The target was a DUF4219 domain-containing protein from Pentapetalae, possibly a single domain of it.

Target sequence: MSEDKTLTKIPHFDGHYDHWSELMENLLRDKGLWSLVEEGVTEPAAGVELTTVQKKSLDDLKTKDHQVKHYLFQAIDRVVFEQILDRKTSKIIWESLKKKFGGNERVKRSLLQTLRRDFEVLVMKNEETIDDYFKRMMIVSNKMRSNGEEMSDSKIVEKILRTLTE

Starting nanobody, numbered sequentially along the chain: QVQLQESGGGLVQAGGSLRLSCAASGRILLVLIMGWYRQAPGKERELVATIRIGGRTKYADSVRGRFTIARDNAKNTVYLQMNSLNPEDTAVYYCNALPILKGHNVLYDYWGQGTQVTVSS

Every structure and every effect on binding described here came from computation, not from an experiment.

## Round 1: positions 32, 102 and 103

The nanobody edits p.Leu32Ala/p.Lys102Ile/p.Gly103Tyr greatly underperformed the starting design in silico. Leu32, in CDR1, had rested against the target's Ile130, while Lys102 and Gly103, in CDR3, had only grazed its Asp153. The variant had no reliable pose. Alanine may have given up useful hydrophobic contact, but the edits could not be judged separately. The starting design remained the incumbent, the best so far.

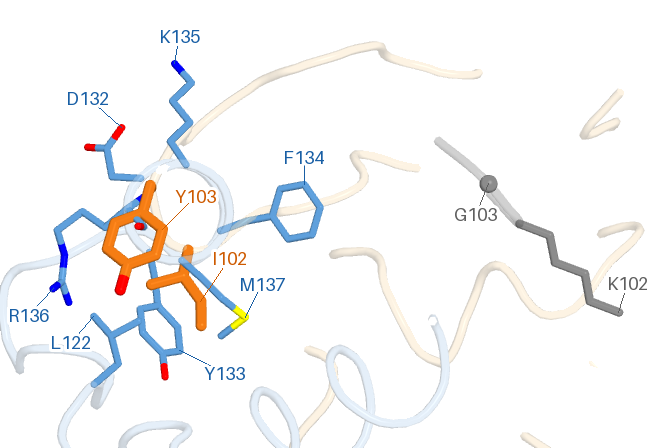
Edits p.Lys102Ile/p.Gly103Tyr laid onto the earlier pose near target Tyr133, Phe134 and Lys135, with old side chains gray, new ones orange and target residues blue. Each close-up shows one of several predicted models, with close polar atoms joined by dashes; a bond that most other predictions lack is treated as absent in the text.

## Round 2: positions 32, 33, 54 and 102

With p.Leu32Ile/p.Ile33Met/p.Gly54Asn/p.Lys102Ile, the design underperformed in silico. Binder Leu32 and Ile33 had both leaned on target Ile130, and Gly54, in CDR2, had brushed target Leu164. The CDR1 replacements stayed hydrophobic but changed shape, which might have mattered, although the uncertain pose left the cause open.

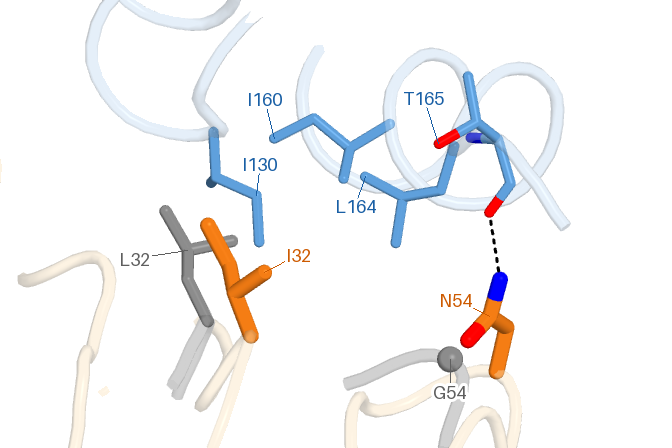
Edits p.Leu32Ile/p.Gly54Asn with target Ile130, Ile160, Leu164 and Thr165.

## Round 3: positions 53, 105 and 107

Next came p.Ile53Ala/p.Asn105Tyr/p.Leu107Ile, which underperformed the incumbent in silico. Binder Leu107 had lain against target Asp131 and Phe134, whereas Ile53 and Asn105 had made only glancing contacts. Isoleucine branches closer to the backbone than leucine and may have fitted less well at 107, but no dependable pose emerged to support that.

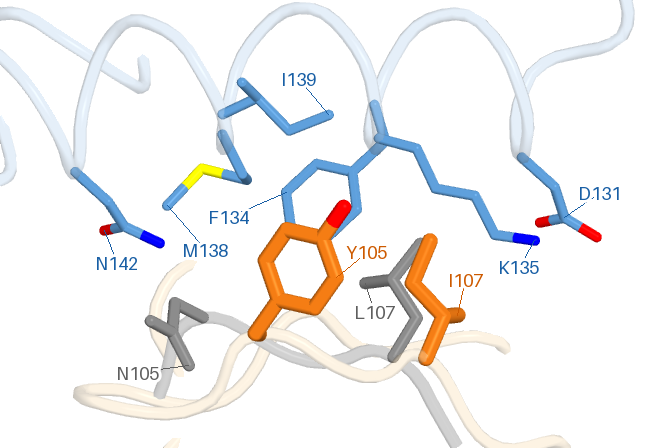
Edits p.Asn105Tyr/p.Leu107Ile with target Asp131, Phe134, Met138 and Asn142.

## Round 4: positions 33, 54 and 107

The combination p.Ile33Leu/p.Gly54Glu/p.Leu107Val underperformed in silico by a wide margin, and its placement was unresolved. Valine shortened the binder side chain that had reached target Asp131 and Phe134, and glutamate put a charge where glycine had skimmed target Leu164. Either could have hurt, as could the reshaping of residue 33 beside target Ile130.

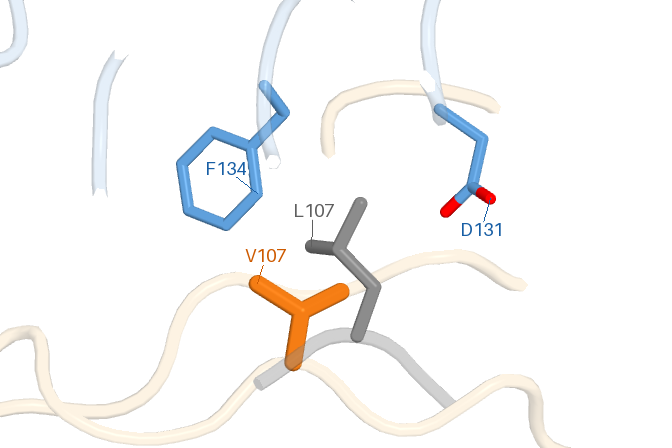
Edit p.Leu107Val with target Asp131 and Phe134.

## Round 5: positions 29, 54 and 103

In silico, p.Leu29Ile/p.Gly54Asn/p.Gly103Arg underperformed the incumbent. Binder Leu29 had sat against target Asp153 and Val157. Arginine at 103 could in principle have paired with that aspartate, but the variant could not be placed reliably, so no such pairing was established.

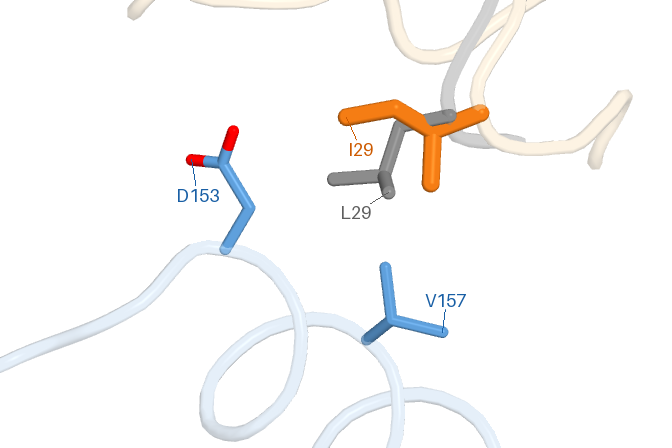
Edit p.Leu29Ile with target Asp153 and Val157.

## Round 6: positions 52, 56, 105 and 109

The set p.Arg52Leu/p.Arg56Lys/p.Asn105Leu/p.Asp109Ser heavily underperformed in silico. Binder Arg52 had lain along target Met124 and Ile130 and hydrogen-bonded to Thr165, including its backbone. Arg56 and Asn105 had been marginal contacts, and Asp109 had no steady partner. Leucine could not supply the arginine's hydrogen bonds, but without a trustworthy pose the loss could not be pinned on that.

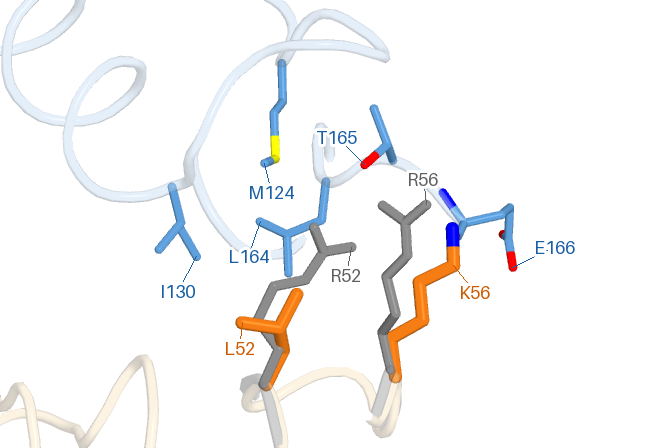
Edits p.Arg52Leu/p.Arg56Lys laid onto the earlier pose, with target Met124, Ile130, Thr165 and Glu166.

## Round 7: position 30

The single edit p.Leu30Arg underperformed in silico. Both the old and the new CDR1 side chain touched target Val157, so no lost contact explained the result. This helical surface also carried target Ile160 and Leu161, and a charged group was probably a poorer neighbour for it than leucine. The starting design was still the incumbent.

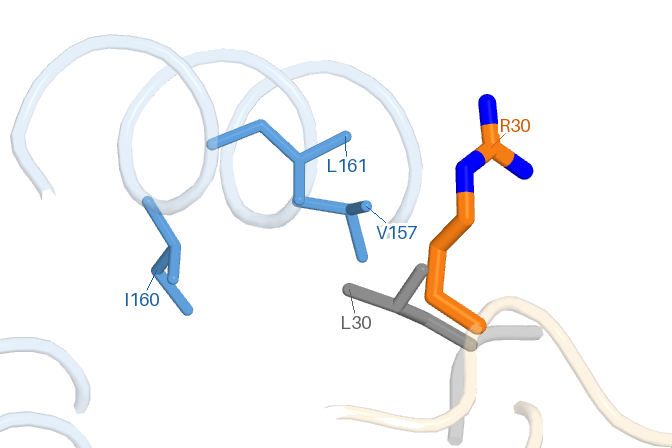
Edit p.Leu30Arg with target Val157, Ile160 and Leu161.

## Round 8: positions 33, 54, 56 and 103

The variant p.Ile33Thr/p.Gly54Pro/p.Arg56Lys/p.Gly103Glu outperformed the incumbent in silico and replaced it. Binder Lys56 settled against target Glu166, which arginine had only skirted. Pro54, like glycine, just brushed target Leu164, Thr33 loosened the contact with target Ile130, and Glu103 had no steady partner.

Unedited binder residues also gained contacts: Ile53 with target Ile130 and Leu164, and Leu98 with target Asp131. Proline restricts the backbone and may have steadied CDR2, while lysine suited an acidic neighbour, but the credit belonged to the set.

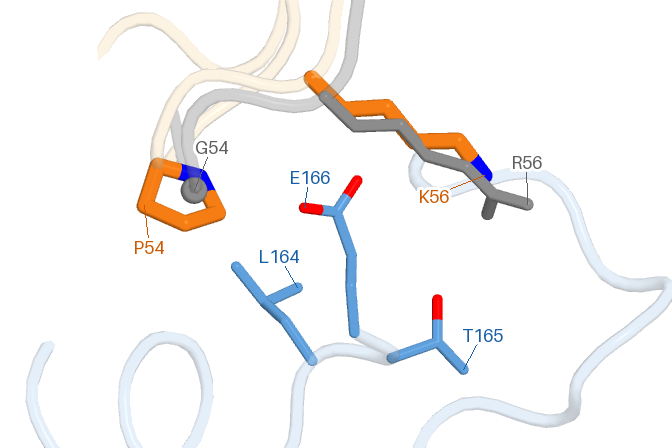
Edits p.Arg56Lys/p.Gly54Pro with target Leu164, Thr165 and Glu166.

## Round 9: position 33

On its own, p.Thr33Glu underperformed the new incumbent in silico, and severely. Threonine had lightly touched target Ile130, and the glutamate variant had no credible pose. In this background, a negative charge may have been hard to accommodate near that hydrophobic residue and the adjacent target Asp131.

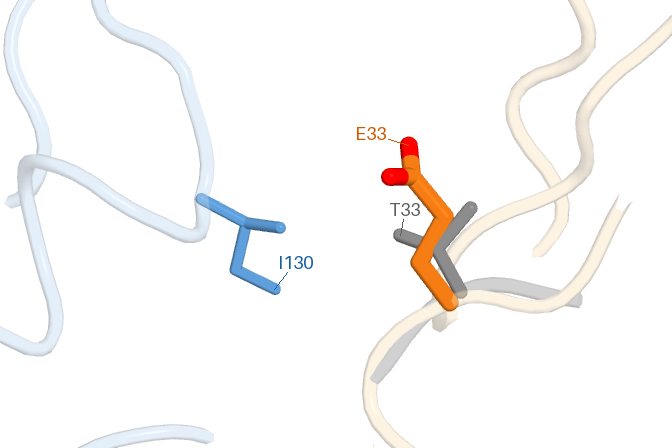
Edit p.Thr33Glu with target Ile130.

## Round 10: positions 33, 53 and 104

The edits p.Thr33Ser/p.Ile53Lys/p.His104Ser underperformed substantially in silico. Binder Ile53 had spanned target Ile130 and Leu164, and His104 had hydrogen-bonded to target Arg145 and Asp153. Lysine brought charge to a hydrophobic contact, and serine had less reach than histidine. Both were plausible liabilities, but the pose was too uncertain to tell.

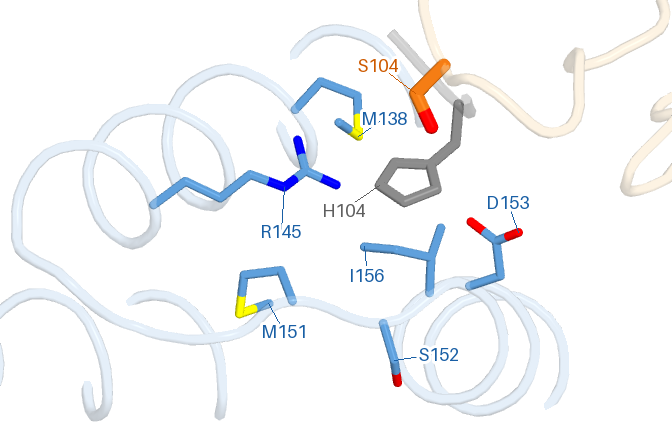
Edit p.His104Ser laid onto the earlier pose, with target Met138, Arg145, Asp153 and Ile156.

## Round 11: positions 33, 98 and 105

Together, p.Thr33Glu/p.Leu98Lys/p.Asn105Leu outperformed the incumbent in silico and were carried forward. Binder Lys98 kept leucine's contact with target Asp131 and added a salt bridge to it. Leu105 traded asparagine's hydrogen bond to target Arg145 for a seat against Phe134, Met138, Asp153 and Ile156, a mostly hydrophobic patch. Glu33 now rested on target Ile130.

The pose shifted as well. Binder Leu29 lost its hold on target Asp153 and Val157, Leu30 exchanged target Ile160 for Leu161, and Leu107 gained target Ile130. Since Glu33 alone had been harmful, the other edits apparently accommodated or outweighed it, perhaps helped by the lysine's positive charge. Neither was tested alone.

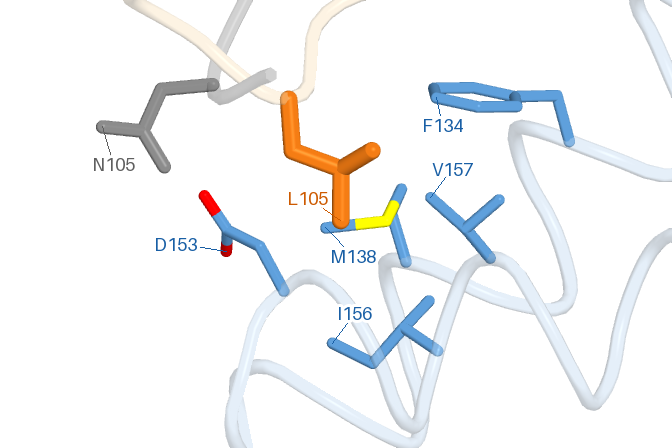
Edit p.Asn105Leu, with the old binder laid onto the new pose, beside target Phe134, Met138, Asp153 and Ile156.

## Round 12: positions 30, 98 and 107

The design carrying p.Leu30Phe/p.Lys98Arg/p.Leu107Trp sharply underperformed in silico. Binder Leu30 had met target Leu161, Lys98 had paired with target Asp131, and Leu107 had covered target Ile130, Asp131 and Phe134. Every replacement was bulkier, so crowding was a reasonable guess, though no reliable pose was available to check it.

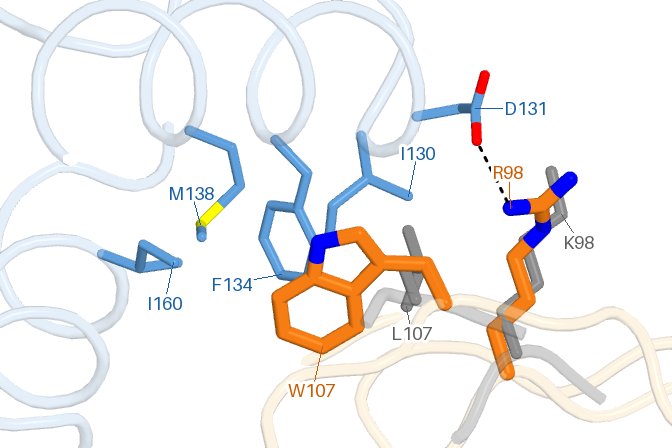
Edits p.Leu107Trp/p.Lys98Arg with target Ile130, Asp131 and Phe134.

## Round 13: position 52

Tried alone, p.Arg52Leu outperformed the incumbent in silico and took its place. Leucine preserved the contacts with target Met124 and Ile130 but gave up the hydrogen bonds to Thr165, and binder Pro54 closed onto target Leu164. A compact hydrophobic side chain apparently served this site better than a charged one, even without those bonds. The same edit had appeared in round 6, where different companions and an earlier background may have hidden its value.

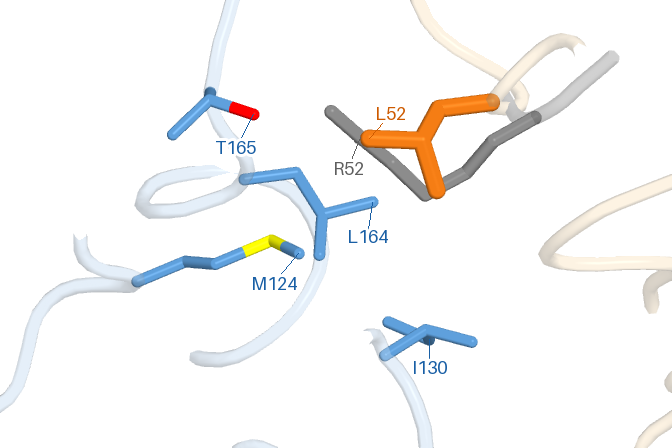
Edit p.Arg52Leu with target Met124, Ile130, Leu164 and Thr165.

## Round 14: positions 29, 52, 56 and 107

In silico, p.Leu29Asp/p.Leu52Ile/p.Lys56Val/p.Leu107Thr underperformed by a large margin and left the pose undetermined. Binder Leu29 had by then been only brushing target Val157, but Leu52, Lys56 and Leu107 had all been well engaged. Valine removed the positive charge beside target Glu166, and threonine offered less hydrophobic surface to target Ile130 and Phe134. Several losses may have added up.

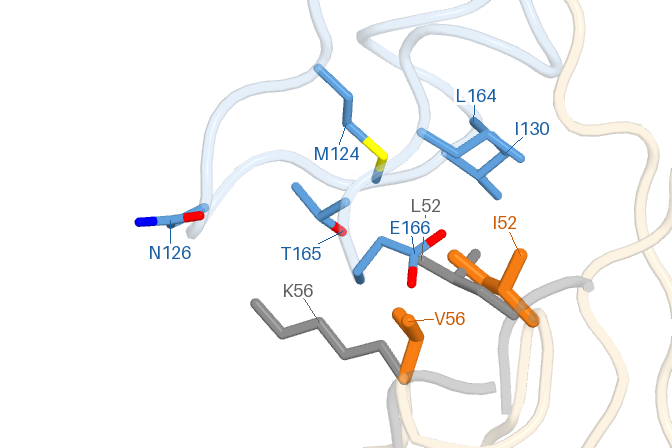
Edits p.Lys56Val/p.Leu52Ile laid onto the earlier pose, with target Met124, Ile130, Thr165 and Glu166.

## Round 15: position 100

The lone edit p.Ile100Tyr greatly underperformed in silico. Isoleucine, in CDR3, had nestled against target Phe134, whereas tyrosine met target Val157 instead. Binder Leu52 also lost target Ile130, while Lys98 gained it. The larger ring seemed not to fit the isoleucine's place, with consequences that reached CDR2.

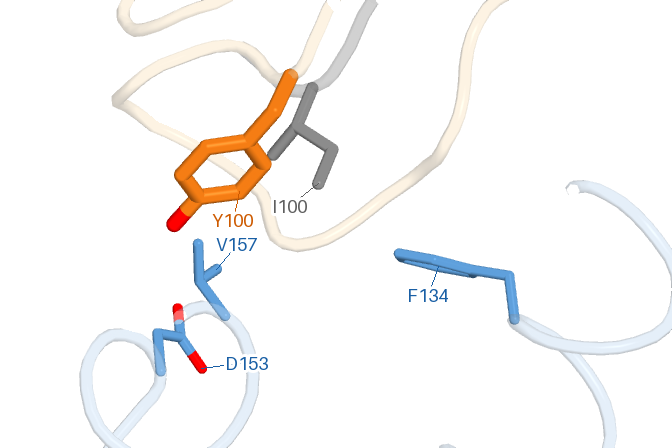
Edit p.Ile100Tyr with target Phe134, Asp153 and Val157.

## Round 16: positions 31, 54 and 103

The edits p.Val31Ile/p.Pro54Gly/p.Glu103Gly roughly matched the incumbent in silico, so it was kept. Binder positions 31 and 103 had no steady target contact before or after. Gly54 loosened the contact with target Leu164, while binder Leu32 picked up target Ile160. Pro54 and Glu103 thus appeared dispensable here, unless opposing effects cancelled.

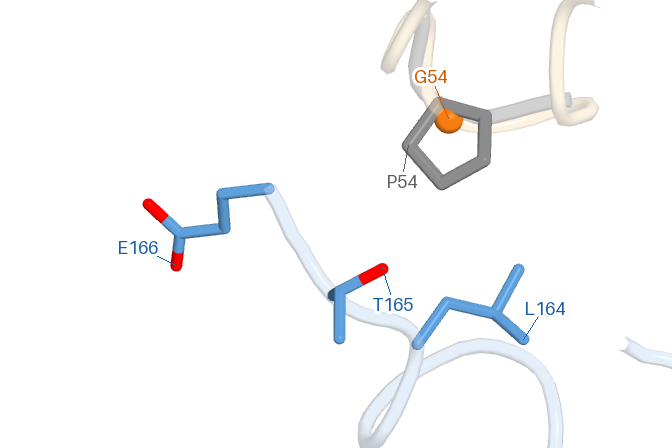
Edit p.Pro54Gly with target Leu164, Thr165 and Glu166.

## The overall best design

The round 13 design was the best overall. It carried p.Ile33Glu/p.Arg52Leu/p.Gly54Pro/p.Arg56Lys/p.Leu98Lys/p.Gly103Glu/p.Asn105Leu, far outperformed the start in silico, and had a confidently predicted interface.

Final sequence: QVQLQESGGGLVQAGGSLRLSCAASGRILLVLEMGWYRQAPGKERELVATILIPGKTKYADSVRGRFTIARDNAKNTVYLQMNSLNPEDTAVYYCNAKPILKEHLVLYDYWGQGTQVTVSS

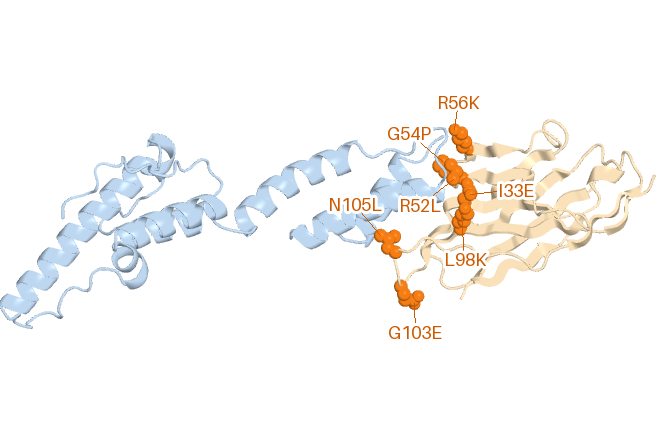
The whole final complex, with the target pale blue, the binder pale orange and side chains that differ from the start as orange spheres.

## What the target wanted

The predictions favored medium-sized aliphatic side chains over the target's hydrophobic surface. Binder Leu32, Leu52 and Leu107 gathered around target Ile130, while Ile100, Leu105 and Leu107 surrounded target Phe134, with Leu105 extending to Met138 and Ile156. Binder Leu30 covered target Leu161. Single edits gave the clearest support to leucine at 30 and 52 and isoleucine at 100.

The favored design also placed lysines by the target's acidic residues, with Lys98 in a salt bridge to Asp131 and Lys56 against Thr165 and Glu166, although both arrived with other edits. Binder positions 31, 54 and 103 looked more forgiving.

The predictions argued against arginine at binder position 30, tyrosine at 100, and glutamate at 33 without the accompanying edits at 98 and 105. Every variant that replaced Leu107 also fell behind, though none changed it alone. At position 52, hydrophobic fit appeared to count for more than keeping hydrogen bonds.